# Side-chain replacements in a minibinder against a bacterial DUF4783 domain-containing protein

Target sequence: MYNNIQFIVKRYSINLMLLIIMSINSSFINQENTIEKIKKAIEITSPREIINLLHDDYELNIENELINSNKNKTELVLKNFFDQQPLKTLNFIHEGEVNNEINYILAEYKTETSSYSIIIFIKKKFDNLKISRLIINKE

Starting binder sequence: DDEEEKELEELLERLEESKEELEDAIENGDDPDEELIFEFAQLAYQFAEKLIGSGGDTSEEDLNEAFKFFKWASEFMERYEDRKEEREEQ

Predicted starting complex, target first:
Amino acid sequence: MYNNIQFIVKRYSINLMLLIIMSINSSFINQENTIEKIKKAIEITSPREIINLLHDDYELNIENELINSNKNKTELVLKNFFDQQPLKTLNFIHEGEVNNEINYILAEYKTETSSYSIIIFIKKKFDNLKISRLIINKE
Amino acid sequence: DDEEEKELEELLERLEESKEELEDAIENGDDPDEELIFEFAQLAYQFAEKLIGSGGDTSEEDLNEAFKFFKWASEFMERYEDRKEEREEQ
Repeated sequence: MYNNIQFIVKRYSINLMLLIIMSINSSFINQENTIEKIKKAIEITSPREIINLLHDDYELNIENELINSNKNKTELVLKNFFDQQPLKTLNFIHEGEVNNEINYILAEYKTETSSYSIIIFIKKKFDNLKISRLIINKE
Repeated sequence: DDEEEKELEELLERLEESKEELEDAIENGDDPDEELIFEFAQLAYQFAEKLIGSGGDTSEEDLNEAFKFFKWASEFMERYEDRKEEREEQ
């Protein structure tokens, strides 16, 4: 009878350890999912999805035109860019880390006629990652 | 910061030396060896990361330069991976 209780306790302890590991991995996975949302918003060239990911103190810089105060205007500017420069090929070049957190993403945005560099800076807002700077320049 | 500037200058020096070795191999009709490709890619990553910093006050010129080095590093790392795969298949 004592050996059966020990077996049950060991089995419960193993399941508790797996639950703890899954909880830790889930928190880490949530951070990666947020980065993937940012990448996806660029991939689908969705101004609305990009706007939803902006930090309150964001900066958009397209071809040296700076916007930092109006998400509706930013959405329109992004829409105009994507409409005038339709995406052909997107290549994510690099993700930089500071303190084991992704801090910036570099991508190359190619159209039929042009190539653009995209630099995305990321900043924490509470428990979420948000876009703090989005820089788009013609190569 | 004098220490960061000195580190950046040292990285640039090593990077230029590595680039010259690659160019010499290509000019002589040699295949650059995969260790040389890997070294260049690693130096280019390190230089570009130091150049971009935290991104808060990094100049647009430095951001553009970092982007170019990240692109080069990525292309060379891909070449290294291809050569490593070919060697392992033999």

All structures and changes in binding described here were computed rather than measured.

## Gly55 to Thr and Leu63 to Asp

Replacing binder Gly55 with Thr and Leu63 with Asp probably impaired binding severely. In the starting binder, the loop backbone at Gly55 hydrogen-bonded to target Arg133, and Leu63, in helix 3, rested against target Phe121. The mutant could not be placed reliably on the target. Threonine may have restricted the loop, or aspartate may have put a charge against an aromatic ring. The starting binder remained the working design.

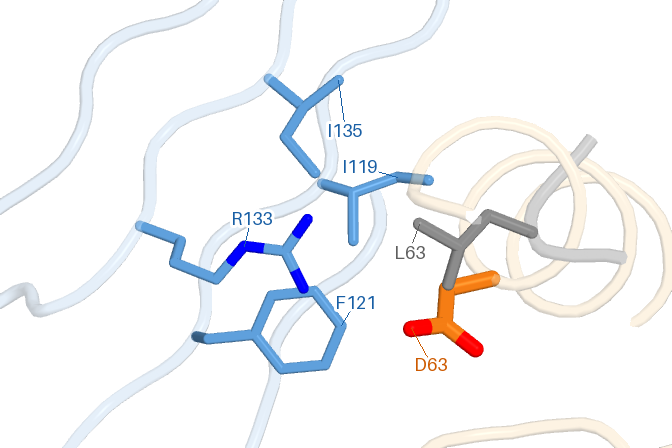
Leu63 to Asp overlaid on the earlier pose near target Phe121 and Ile119, with the old side chain gray, the new one orange and target residues blue. In every panel, a dashed line is a polar contact in that particular model; only those that persist from model to model count as bonds in the text.

## Leu63 to Gln

Changing Leu63 alone to Gln gave a large loss of predicted affinity, and the mutant was set aside. Again no dependable complex emerged. Since even an uncharged amide fared badly, the surface at target Phe121 appeared to need a nonpolar partner.

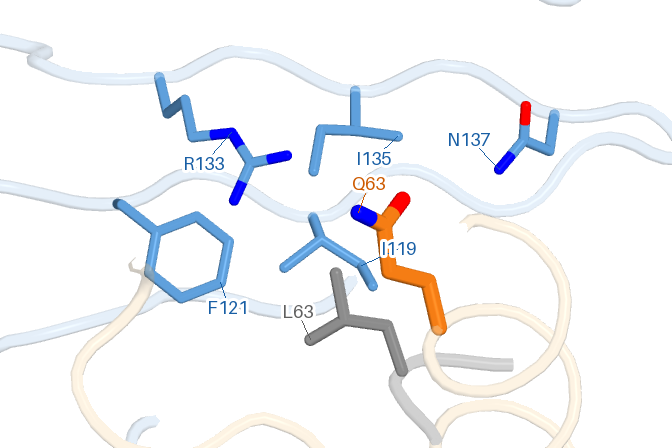
Leu63 to Gln near target Ile119, Phe121, Arg133 and Ile135.

## Glu60 to Asp and Lys71 to His

With Glu60 changed to Asp and Lys71 to His, modelled engagement of the target waned. In helix 3, Glu60 had hydrogen-bonded to target Asn137, while Lys71 had lain against target Ile93 and formed salt bridges with Glu108 and Glu139. The mutant's placement was uncertain. Both replacements shortened the reach, and histidine is mostly uncharged at neutral pH, so either could have been responsible. Neither was kept.

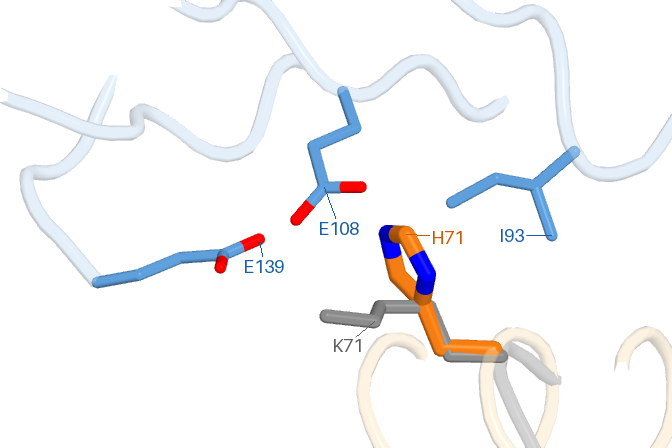
Lys71 to His overlaid on the earlier pose near target Ile93, Glu108 and Glu139.

## Phe67 to Tyr

After Phe67 was changed to Tyr, the binder was predicted to bind more readily. This helix 3 phenylalanine had covered target Ile93, Leu106, Ala107, Glu108, Ser117 and Ile119. Tyrosine retained much of that footprint and added hydrogen bonds to target Glu139 and the backbone of Ala107. Its hydroxyl probably suited the polar edge of the patch. Although the binder moved and its Glu49 lost a hydrogen bond to target His94, the mutant became the working design.

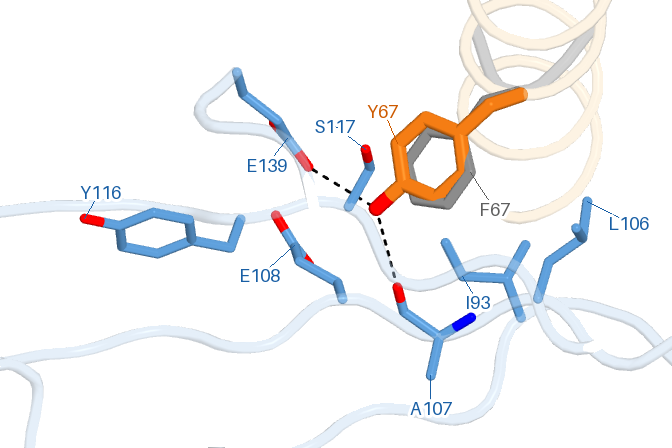
Phe67 to Tyr among target Ile93, Leu106, Ala107, Ser117 and Glu139.

## Phe70 to Met

For Phe70 to Met, the computed consequence was a gain in complex formation, and the replacement was kept. One helical turn beyond Tyr67, methionine preserved contact with target His94 and Leu106 but gave up Tyr104. The binder resettled, bringing its Lys71 against target Glu108 and losing the Gly55 bond to target Arg133. A flexible nonpolar chain may have allowed a better fit than a rigid ring.

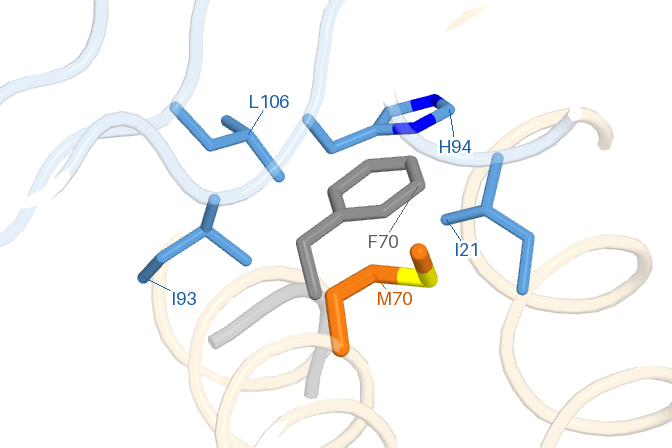
Phe70 to Met near target Ile93, His94 and Leu106, with the old binder overlaid on the new pose.

## Tyr45 to Leu

Compared with the working design, Tyr45 to Leu was predicted to reduce affinity, so tyrosine stayed. Both residues met target His94 from helix 2, although the binder sat differently in the mutant. A flat aromatic ring may have complemented the histidine better than a branched aliphatic chain.

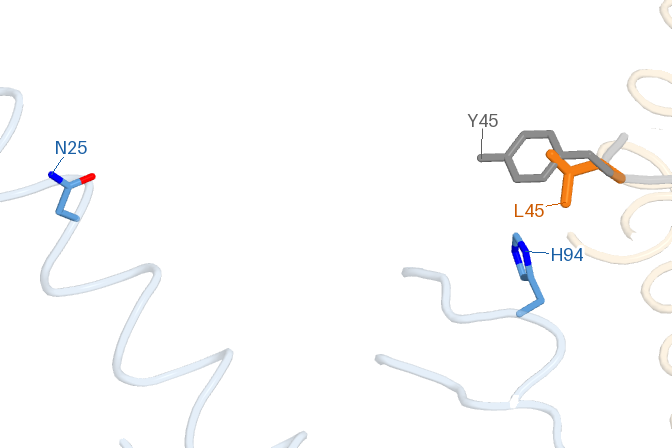
Tyr45 to Leu near target His94 and Asn25.

## Tyr67 to Glu and Glu85 to Gln

Changing Tyr67 to Glu and Glu85 to Gln probably weakened binding greatly, and the pair was discarded. No reliable arrangement of the complex was found. Binder Glu85 had made no lasting contact, so position 67 was the likelier cause: glutamate removed the ring and could have brought negative charge close to target Glu108 and Glu139.

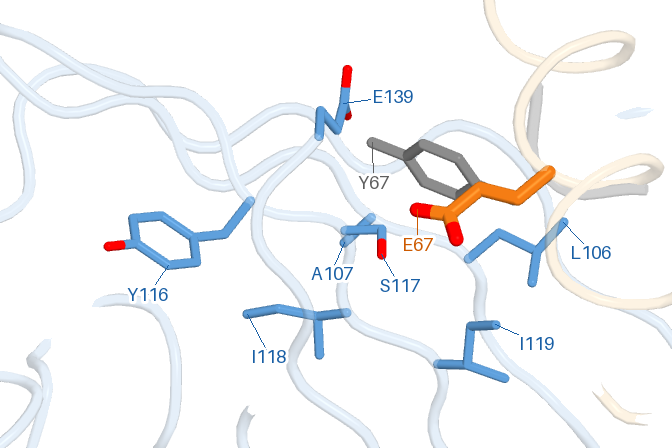
Tyr67 to Glu overlaid on the earlier pose near target Leu106, Ala107, Ser117 and Glu139.

## Glu35 to Trp and Glu60 to Trp

The mutant combining Glu35 to Trp with Glu60 to Trp lost predicted affinity and was dropped. In helix 2, Glu35 had only grazed target Lys10, and Trp35 found no stable partner. Trp60 turned glancing contacts with target Asn61 and Ile135 into firmer ones. The binder moved, gaining a Gly56 backbone bond to target Arg133 but losing the close fit of Lys71 against target Glu108. Added bulk may have improved one contact at the expense of another.

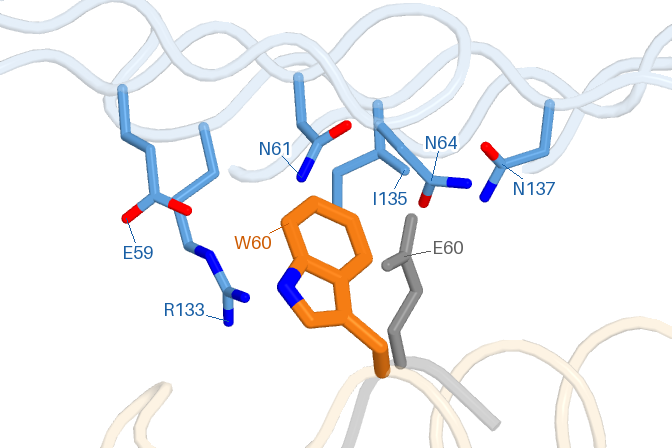
Glu60 to Trp near target Asn61, Arg133, Ile135 and Asn137.

## Glu34 to Trp

Predicted engagement of the target declined when Glu34 became Trp, and glutamate was retained. Neither side chain at this helix 2 position touched the target consistently, so the contacts did not explain the result.

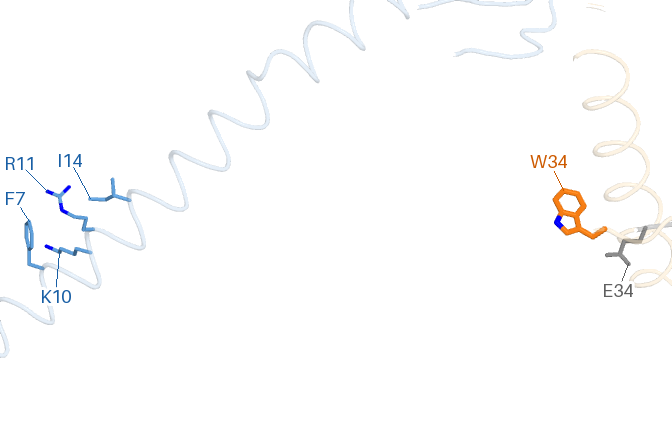
Glu34 to Trp with target Phe7, Lys10, Arg11 and Ile14.

## Glu34 to Asp and Gly53 to Asn

Carrying Glu34 to Asp and Gly53 to Asn, the binder was expected to bind far less readily. Glu34 had lacked a regular partner, and Gly53, in the loop, had only brushed target Val98 and Asn99. The mutant had no trustworthy placement. A side chain at position 53 may have crowded the target or strained the loop, but the effect of Asp34 could not be excluded. The working design was unchanged.

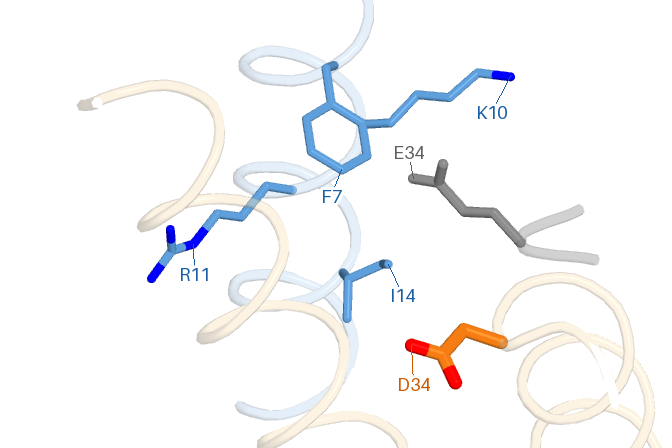
Glu34 to Asp overlaid on the earlier pose with target Phe7, Lys10, Arg11 and Ile14.

## Thr58 to Ala and Asn64 to Gln

Thr58 to Ala together with Asn64 to Gln favored complex formation in the prediction, and both were carried forward. Loop position 58 made no persistent contact before or after. In helix 3, Asn64 had scarcely reached target Ser117 and Ile119, whereas Gln64 hydrogen-bonded to Ser117 and leaned on target Asn137. The extra methylene plausibly brought the amide within range, although Ala58 may also have contributed.

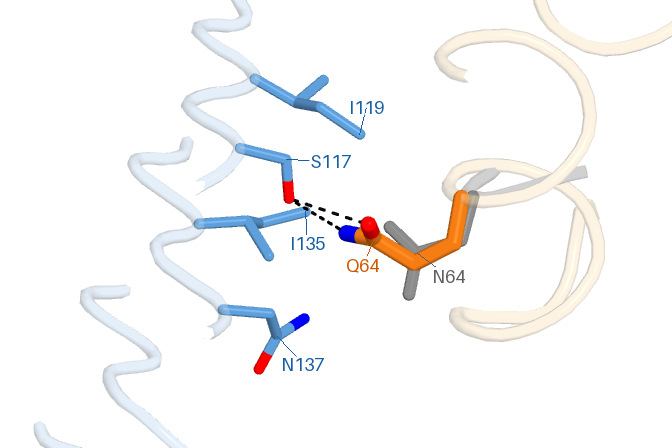
Asn64 to Gln near target Ser117, Ile119, Ile135 and Asn137.

## Glu60 to Val and Ser74 to Lys

Relative to the working design, Glu60 to Val with Ser74 to Lys was predicted to enhance affinity. Glu60 had by then formed a hydrogen bond to target Asn61 and a salt bridge with Arg133, but also lay near the like charge of target Glu59. Valine exchanged these for nonpolar contact with target Ile135. Farther along helix 3, Ser74 had only skimmed target Ile93, while Lys74 lay against it and hydrogen-bonded to the target's Phe92 backbone.

As the binder adjusted, its loop gained backbone bonds from Ser54 to target Asn99 and from Gly56 and Ala58 to target Arg133. Relief of repulsion and lysine's longer reach could both have helped. This mutant became the working design.

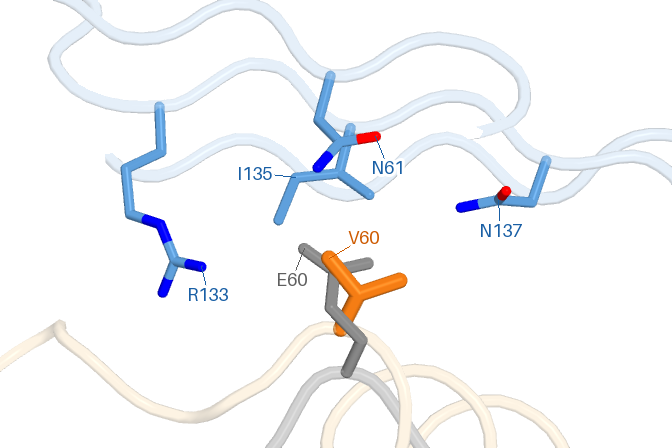
Glu60 to Val near target Asn61, Arg133, Ile135 and Asn137.

## Glu49 to Thr and Glu85 to Ala

Replacing Glu49 with Thr and Glu85 with Ala probably impaired binding, and neither change was adopted. These positions, in helices 2 and 3, had no sustained target contact in either design. Binder Lys71 lost its close fit against target Glu108, but the contacts did not reveal why.

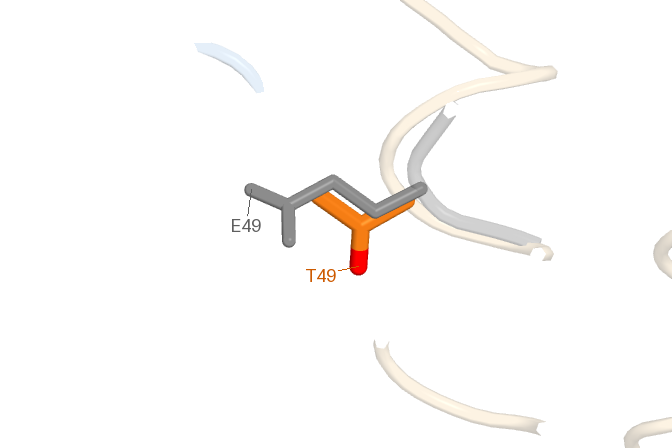
Glu49 to Thr, with no target residue close enough to be drawn.

## Asp2 to Glu and Glu81 to Ile

Asp2 to Glu combined with Glu81 to Ile produced a large fall in predicted affinity and was rejected. Neither position, in helix 1 or helix 3, engaged the target, yet the binder moved. Its Ile52 gained contact with target Val98, while Ser54, Leu63 and Gln64 lost their respective contacts with target Asn99, Ile119 and Asn137. How the replacements caused this was unclear.

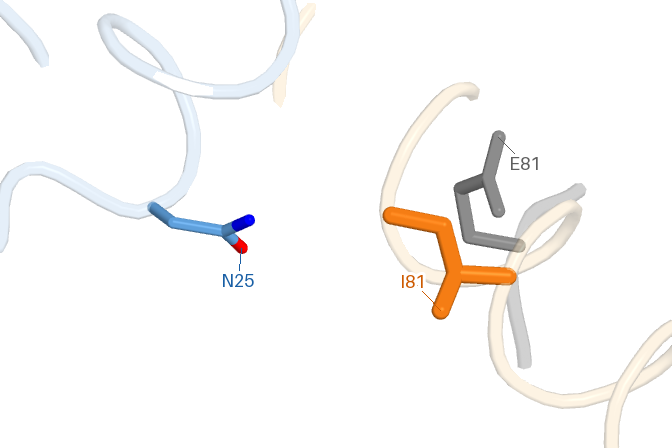
Glu81 to Ile with target Asn25.

## Ala41 to His and Glu49 to Thr

With Ala41 to His and Glu49 to Thr, both in helix 2, computed engagement fell sharply. Position 41 stayed out of contact. This time Thr49 hydrogen-bonded to target Tyr104 and, like binder Ile52, met target Val98. However, the loop lost its Ser54 and Ala58 backbone bonds, Leu63 left target Ile119, and binder Glu75 approached the like charge of target Glu108. These costs apparently outweighed the new contacts, and the pair was not kept.

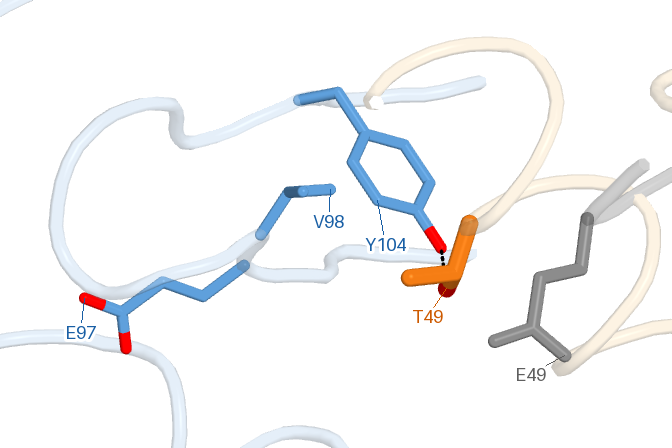
Glu49 to Thr near target Glu97, Val98 and Tyr104.

## Ser54 to Leu and Gly56 to Ile

With the loop replacements Ser54 to Leu and Gly56 to Ile, the binder was predicted to bind much less readily. Ile56 kept the backbone bond to target Arg133 and reached target Ile102 and Phe121, but Leu54 lost the bond to target Asn99. Binder Tyr45 and Glu49 gained interactions with target His94, and Tyr67 with target Leu106. Meanwhile, Leu63, Tyr67 and Lys74 lost their respective contacts with target Ile119, Glu108 and Phe92. A bulkier loop may have disturbed the seating of helix 3, and both replacements were discarded.

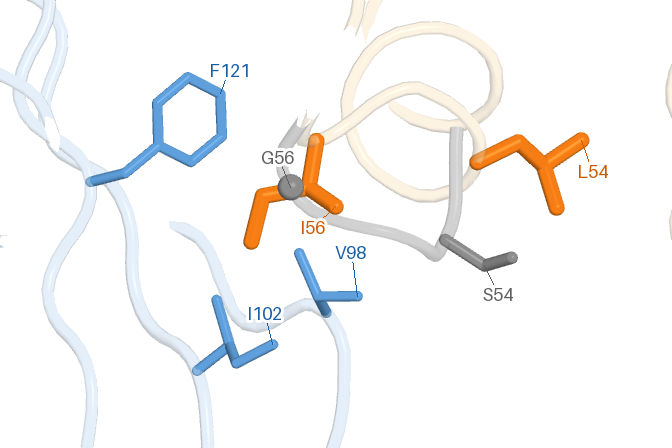
Gly56 to Ile and Ser54 to Leu near target Val98, Ile102 and Phe121.

## The final design

The best design carried Thr58 to Ala, Glu60 to Val, Asn64 to Gln, Phe67 to Tyr, Phe70 to Met and Ser74 to Lys. Its interface was modelled with confidence, and it was predicted to bind far better than the starting binder.

Final binder sequence: DDEEEKELEELLERLEESKEELEDAIENGDDPDEELIFEFAQLAYQFAEKLIGSGGDASVEDLQEAYKFMKWAKEFMERYEDRKEEREEQ

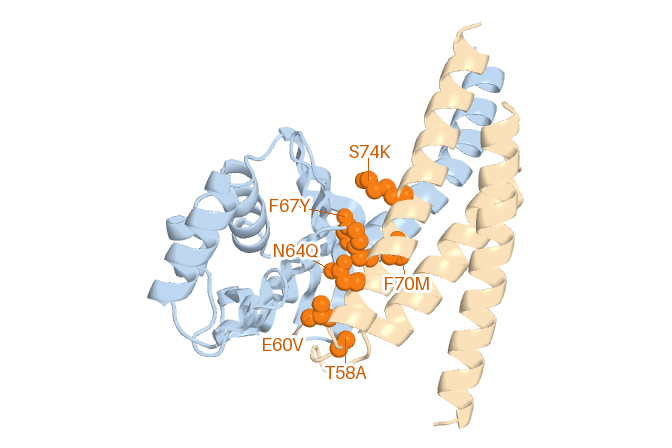
The final complex, with the target pale blue, the binder pale orange and side chains that differ from the start shown as orange spheres.

## What this target wants from a binder

The predictions favored a largely nonpolar face on binder helix 3, laid across the target's strands. It comprised leucine at 63 against target Ile119 and Phe121, flexible methionine at 70 against His94 and Leu106, and tyrosine at 67, whose ring met Ile93 and whose hydroxyl could reach Glu139. From binder helix 2, Ile52 covered target Tyr104 and Phe121, and tyrosine was preferred to leucine at 45, beside target His94.

Around this core, the favored design placed compact valine at 60 against target Ile135 and glutamine at 64 within reach of Ser117. Lysine at 71 paired with target Glu108 and Glu139, and lysine at 74 reached the Phe92 backbone. Small loop residues let the binder's backbone bond to target Asn99 and Arg133. Support for these choices came from paired replacements and was less direct.

The predictions argued against a polar residue at 63 and, more tentatively, against acid at 67, histidine at 71, tryptophan at 60 and larger side chains at 53 to 56. Even replacements away from the interface could lower predicted affinity, and new contacts did not ensure a gain when established ones were lost.